# Mutating a nanobody against an Hpt domain-containing protein

The target was an Hpt domain-containing protein from unclassified Massilia.

Target sequence, possibly one domain of the protein: MSAPDLQGKVDLMAKLFRGRLPVRFEKMNEALAACQAGAADPQAGLTELHRLLHSLAGAAGTFGLDGLGQQAKEIEHQVAALLANGQHSDADLARIGQALHTLQSKN

Starting nanobody, numbered sequentially rather than by an antibody scheme: QVQLQESGGGLVQAGGSLRLSCAASGSTLRNKVIGWYRQAPGKQRELVAVIEGDVTVYADSVKGRFTISRDNAKNTVYLQMDSLRPEDTAVYYCNAPLGLDSPEEYWGQGTQVTVSS

Predicted complex (target, then binder):
């Protein structure tokens, strides 16, 4: 392998991924807010949150951030369970919100 | 499909500055990951700067000297290069969209930058 041109590309793309994490977290918080009582379509908010977590878990694995990826996947599973139930409580959303906050504080 | 055209290269003394432009047509750059590469003769291409949205990242060899930016109204990405060194001599290419494993990447034609000592 020549000098680290491939590793250099991987390193830069990983830096980009980490730099974009705040944008991903902002979208997740917006999706969670869309799940609250009184929203036009709370199940659509939960579906979007699931999609965002799934995407984060996959991308984190690609860039070798396995801890972040596993944590995102754990929250994704909790959201999927709520989707499967077809309904959710304020307590369910508080639990998801706390998990997202913990995920964000570590990253 | 995006078509890319680089410009702004030339001959400059060490310590000087240049601004490279990468004009896109056929599609917007607005939501794309865009990068600047450089390639010296006989060497592999090196990714030196990347922008996605408002986030910019740089190779250590150019950090603090190069600035990537975007003008969405002009559908153009720029590379401002300051404090140029002879080792910055290369053909510079813009590329969009960037991906780690994309088998087909869209490349501009390149612009030569030559930094004399």
């Amino acid at each position: 392998m020549s000098a680290p041109d491939l590793q250099g590309k991987v390193d830069l793309m990983a830096k980009l991924f980490r730099g974009r994490l705040p944008v991903r977290f902002e979208k997740m918080n917006e999706a969670l807010a869309a799940c609250q009582a009184g929203a036009a379509d709370p199940q659509a908010g939960l579906t979007e949150l699931h999609r965002l977590l799934h995407s984060l878990a996959g991308a984190a694995g690609t860039f070798g951030l396995d801890g972040l990826g596993q944590q995102a996947k754990e929250i994704e599973h909790q959201v999927a369970a709520l989707l499967a139930n077809g309904q959710h409580s304020d307590a369910d959303l508080a639990r998801i919100g706390q998990a997202l906050h913990t995920l964000q504080s570590k990253n | 499909q995006v078509q890319l055209q680089e410009s702004g290269g030339g001959l400059v003394q060490a310590g000087g500055s240049l601004r490279l432009s990468c004009a896109a047509s056929g599609s917007t750059l607005r939501n794309k990951v865009i990068g600047w590469y450089r390639q010296a003769p006989g060497k592999q291409r090196e990714l030196v700067a990347v922008i996605e949205g408002d986030v910019t990242v740089y190779a250590d060899s150019v950090k603090g000297r190069f600035t990537i930016s975007r003008d969405n109204a002009k559908n153009t990405v720029y590379l401002q290069m300051d404090s140029l060194r002879p080792e910055d001599t290369a053909v510079y290419y813009c590329n969009a969209p960037l991906g780690l494993d994309s088998p087909e990447e869209y490349w501009g034609q390149g612009t030569q930058v030559t930094v004399s000592s």

All structures, and all gains or losses in binding, were computed rather than measured.

1. V55M+A59W changed two CDR2 residues: V55 lay against target L16, G19 and R20, and A59 grazed target L12. Against the starting design, predicted binding was far weaker. No reliable pose emerged. Tryptophan may have been too bulky, but the two mutations were not separated.

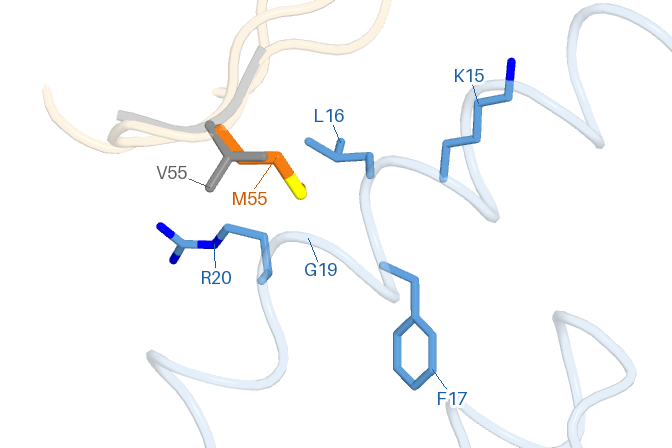
V55M overlaid on the earlier pose, with the old side chain gray, the new one orange and target residues, including L16, G19 and R20, blue. Each close-up shows one of several predicted models, with close polar atoms joined by dashes; the text follows the consensus of the predictions, so the two can differ.

2. T28S altered a CDR1 residue with no stable target contact. It left the binder about as potent as the running best in the prediction. Serine made no contact either, so the lost methyl group probably mattered little.

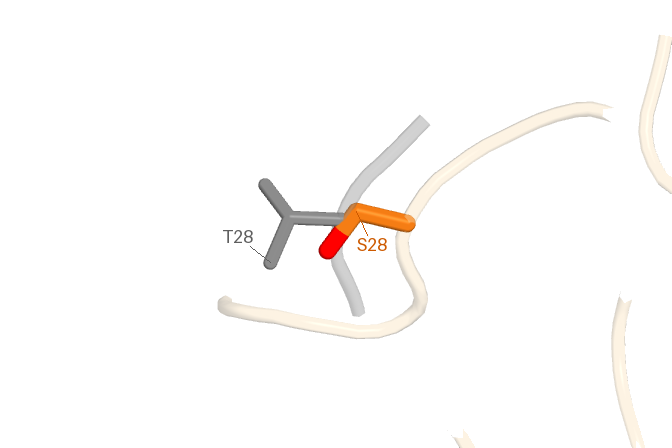
T28S, with no target residue close enough to draw.

3. V57W enlarged a CDR2 valine nestled against target L12, K15 and L16. On this prediction, it would make binding far weaker. The complex could not be modelled confidently, suggesting that this patch of helix had no room for an indole ring.

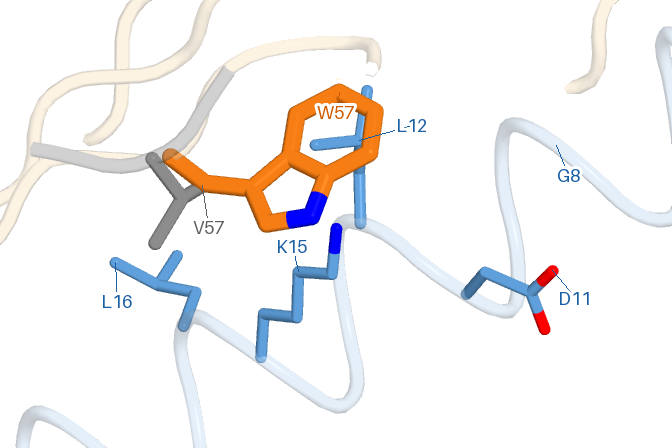
V57W overlaid on the earlier pose, near target L12, K15 and L16.

4. V55D+V57E+L98V replaced both CDR2 valines, which together covered target L12, K15, L16, G19 and R20, and a CDR3 leucine touching target M13. The set was predicted to underperform the running best. D55 formed a salt bridge with target R20 but left L16 and G19, E57 kept the valine's partners, and V98 only brushed target K9. The new charge pair apparently did not repay the lost nonpolar packing.

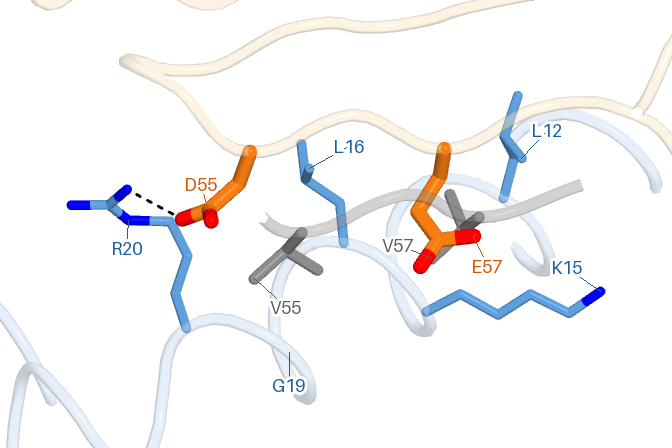
V55D+V57E beside target L12, K15, L16, G19 and R20.

5. E104V removed a CDR3 charge that had no steady partner on the target. With it, the modelled binder gripped about as well as before, and the starting design remained the running best. V104 likewise made no lasting contact, and a new one between binder L98 and target K9 brought no evident benefit.

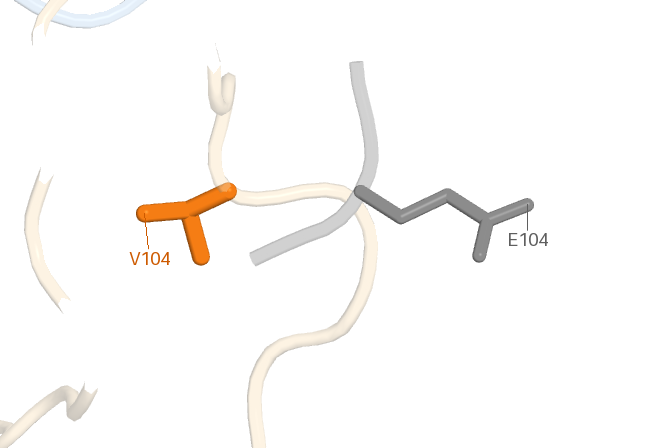
E104V, with the old binder overlaid on the new pose and no target residue nearby.

6. G99Y+L100V changed CDR3, where the G99 backbone hydrogen-bonded to target K9 and L100 rested on target V10, M13 and F63. Predicted binding was stronger, and this mutant became the running best. Both positions kept their contacts, while binder S102 gained a backbone hydrogen bond to target K9. Replacing the flexible glycine may have steadied the loop, although neither mutation was tested alone.

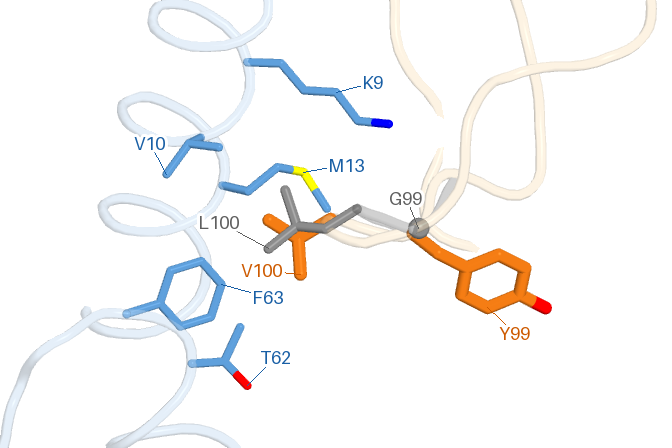
G99Y+L100V beside target K9, V10, M13 and F63.

7. T28S+L98P+E104V altered the noncontacting T28, the leucine on target M13, and E104, which by now formed a salt bridge with target K9. The set was predicted to render the binder less potent than the running best. None of the new residues held the target, and binder V33, Y99 and V100 lost contact with target M13, K9 and V10, respectively. Proline may have distorted CDR3, and removing E104 may now have carried a cost.

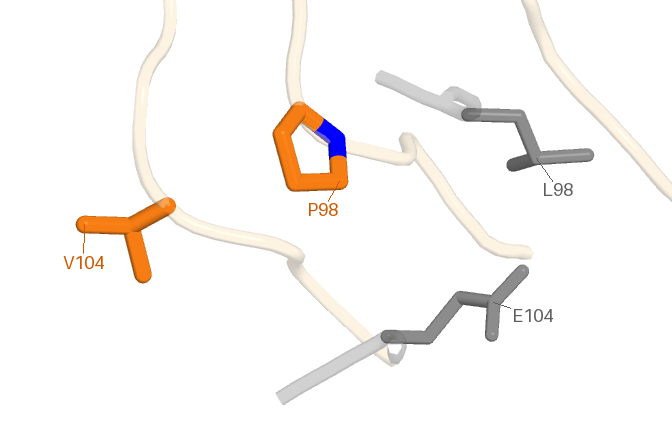
L98P+E104V, with the old binder overlaid on the new pose and no target residue nearby.

8. T28S+P97L+L98P paired the CDR1 serine with a swap of CDR3 neighbours; of the old residues, only L98 touched the target, at M13. By the calculation, binding would be far weaker. L97 reached target K9 and M13, but P98 made no stable contact. Binder Y99 traded its bond to target K9 for packing on F63, and V100 left target V10 and M13. Proline at 98 again seemed to misplace the loop.

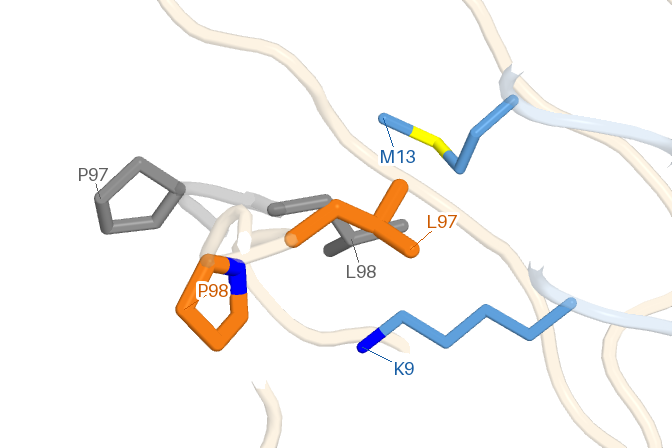
P97L+L98P near target K9 and M13, with the old binder overlaid on the new pose.

9. Y99L+V100Y+S102L replaced two CDR3 residues whose backbones bonded to target K9, and the valine on target V10, M13 and F63. The mutant fell far short of the running best in the prediction. The pose shifted: L99 took over the valine's patch, Y100 merely grazed target K9, L102 had no steady partner, and binder V33 lost target M13 and L16. The loop may have rearranged to bury leucine at the expense of contacts elsewhere.

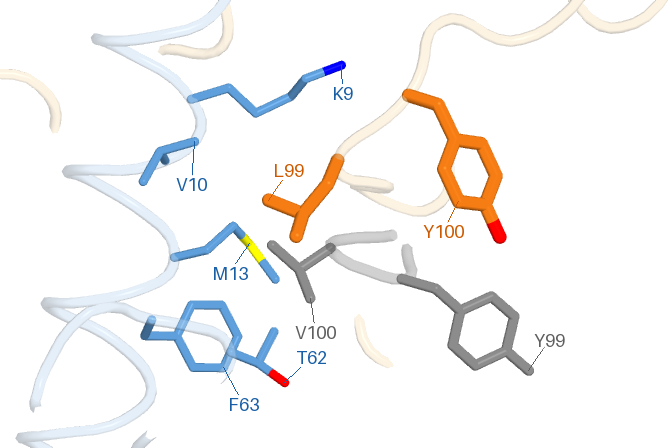
Y99L+V100Y near target K9, V10, M13 and F63, with the old binder overlaid on the new pose.

10. V33M+A59K lengthened a CDR1 valine lying on target M13 and L16 and the CDR2 alanine beside target L12. With these, the modelled grip was far worse. M33 kept both partners and K59 paired with target D5, but binder E46 came close to that same negative charge, and binder S102 and E104 lost their bonds to target K9. Repulsion and lost bonds plausibly outweighed the added salt bridge.

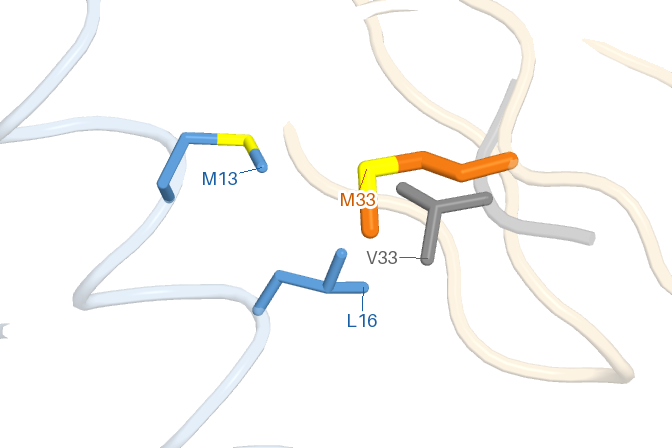
V33M beside target M13 and L16.

11. T28S+L29I+P97L changed two CDR1 residues and one in CDR3, none in steady contact with the target. Against the running best, computed binding was stronger, and all three mutations were carried forward. L97 only skimmed target M13, but binder L47 and V50 settled onto that methionine, V50 also reaching target L16. Binder V33, D60 and Y99 lost their contacts with target M13, K15 and K9, respectively. The gain probably came indirectly through repacking, and could not be assigned to one mutation.

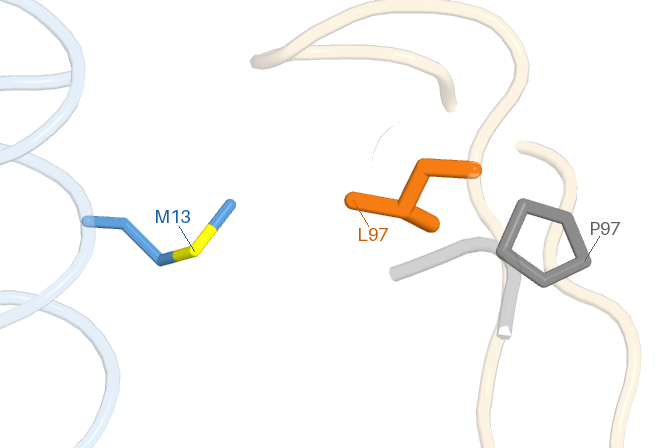
P97L beside target M13.

12. I34V trimmed a CDR1 residue that made no lasting target contact. It was predicted to leave the binder far less potent than the running best. V34 also stayed off the target, while binder R45, Y93 and W107 picked up contacts at target M1 and S2. These contacts did not explain the loss; isoleucine may have supported the nanobody's own core.

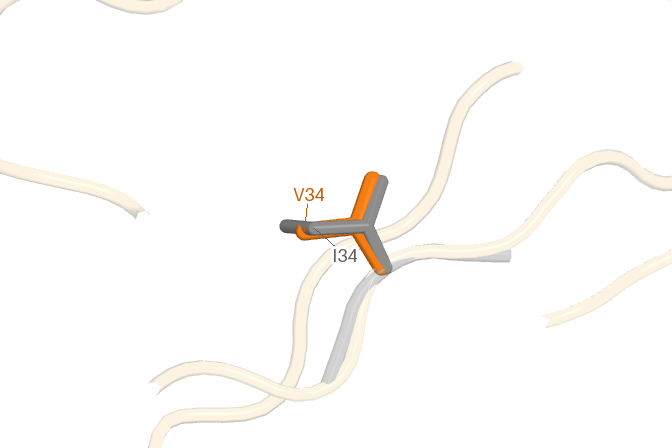
I34V, with the old binder overlaid on the new pose and no target residue nearby.

13. V55Y placed an aromatic ring where valine met target L16, G19 and R20. On this prediction, binding would be stronger, and the mutant became the running best. Y55 kept the same partners, and binder E52 added a backbone hydrogen bond to target R20. Lacking a side chain, target G19 probably left room for a flat ring to lie along the helix.

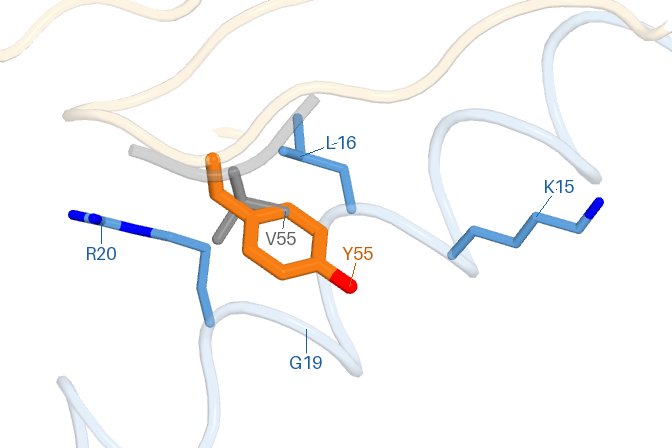
V55Y beside target K15, L16, G19 and R20.

14. A59G+L97F changed binder residues that lightly touched target L12 and M13, respectively. The pair was predicted to underperform the running best by a wide margin. Without a dependable pose, contacts offered no explanation, though glycine may have loosened CDR2 or phenylalanine crowded the interface.

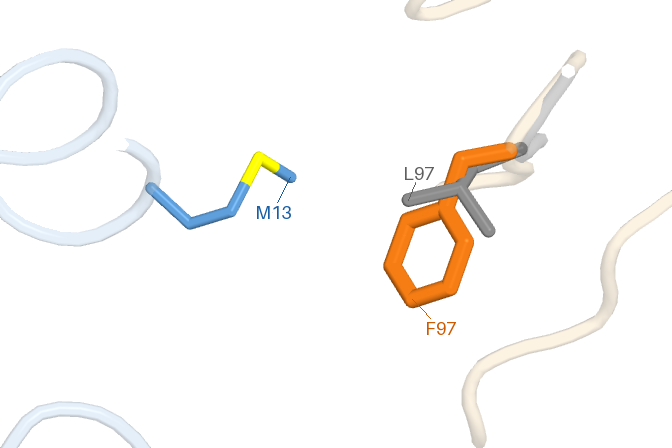
L97F overlaid on the earlier pose, near target M13.

15. D54Y+A59Y put tyrosines at CDR2 positions that grazed target R20 and L12, respectively. With both, the binder was expected to grip less well than the running best. Y54 still only brushed target R20, Y59 packed against target L12, and binder K63 moved away from the like charge of target K15. These seemingly helpful changes did not account for the result.

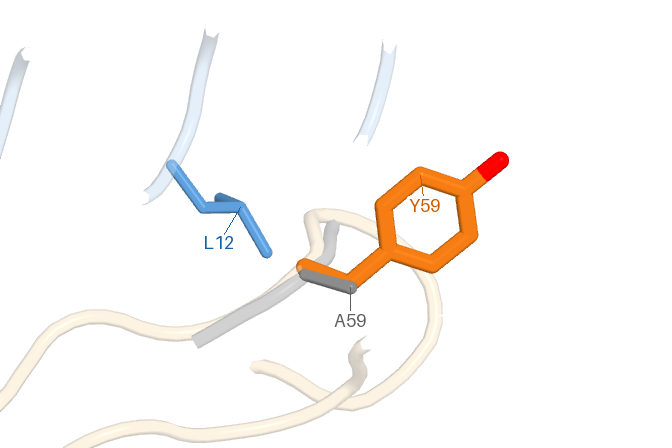
Binder mutation A59Y beside target L12.

16. V100F+D101F changed CDR3, where V100 now sat on target L16, F17 and F63. D101 lay against target A59, T62 and F63 and hydrogen-bonded to that alanine's backbone. Against the running best, predicted binding was far weaker. F100 added target M13 and F101 kept the packing, but the hydrogen bond vanished, as did the links from binder V50 to target M13 and binder E105 to target K9. Two large rings probably overfilled the site while sacrificing a polar anchor.

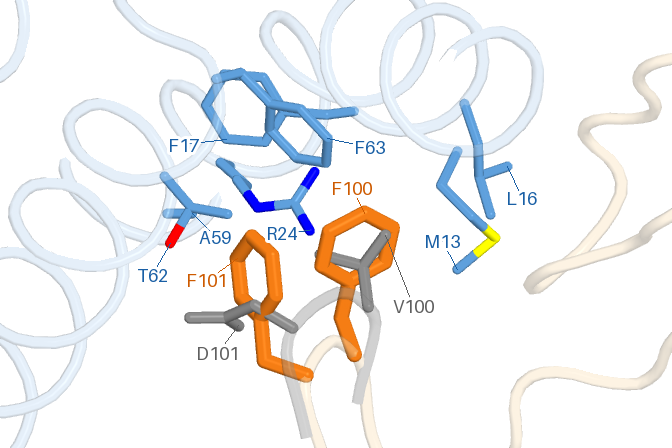
V100F+D101F among target M13, L16, F17, A59, T62 and F63.

17. V50I+Y55E altered the CDR2 valine on target M13 and L16 and the tyrosine on target L16, G19 and R20. The pair rendered the modelled binder far less potent than the running best. No trustworthy pose was found. Glutamate probably replaced the ring's broad surface poorly, though isoleucine might also have crowded its site.

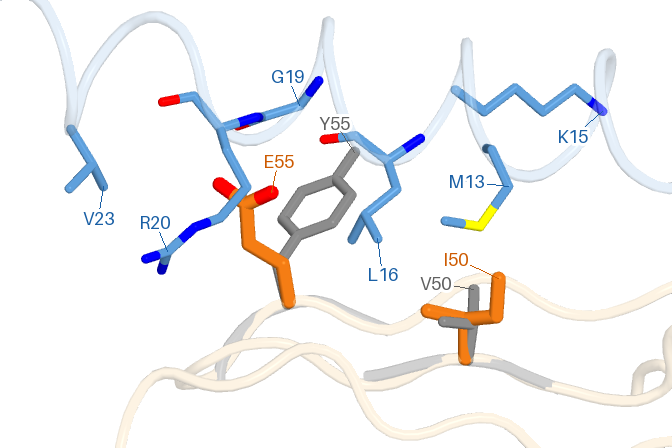
V50I+Y55E overlaid on the earlier pose, near target M13, L16, G19 and R20.

The best design overall was mutant 13, which carried T28S+L29I+V55Y+P97L+G99Y+L100V and was predicted to bind far better than the start.

Final sequence: QVQLQESGGGLVQAGGSLRLSCAASGSSIRNKVIGWYRQAPGKQRELVAVIEGDYTVYADSVKGRFTISRDNAKNTVYLQMDSLRPEDTAVYYCNALLYVDSPEEYWGQGTQVTVSS

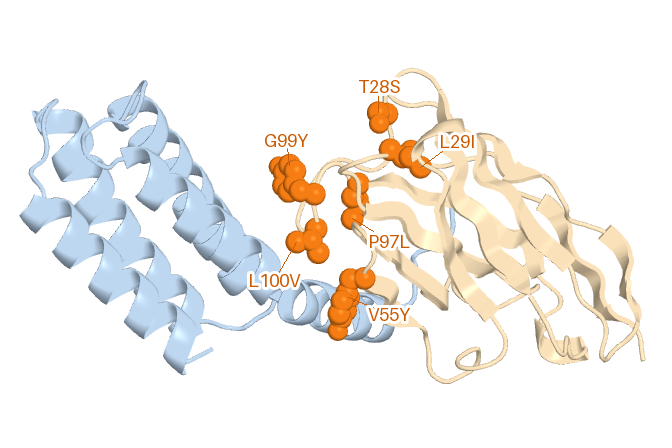
The final complex, with the target pale blue, the binder pale orange and side chains that differ from the start as orange spheres.

The predictions favored a binder that covered the target's nonpolar helical surface at L12, M13, L16, F17 and F63 with modest aliphatic side chains: binder V33, L47, V50, V57 and V100. Tyrosine at binder position 55, over target G19, gave the only gain traceable to a single mutation. Polar anchors surrounded this core, with binder E52 on target R20, binder E105 on target K9, binder D101 on the backbone of target A59, and framework Q39 and R45 on target S2 and D5.

The predictions disfavored tryptophan at binder position 57 and shortening I34, even though that residue lay off the interface. Less certainly, because the mutations came in combinations, they disfavored acids at 55 or 57, proline at 98, aromatic rings at 97, 100 or 101, and every tested replacement of binder A59.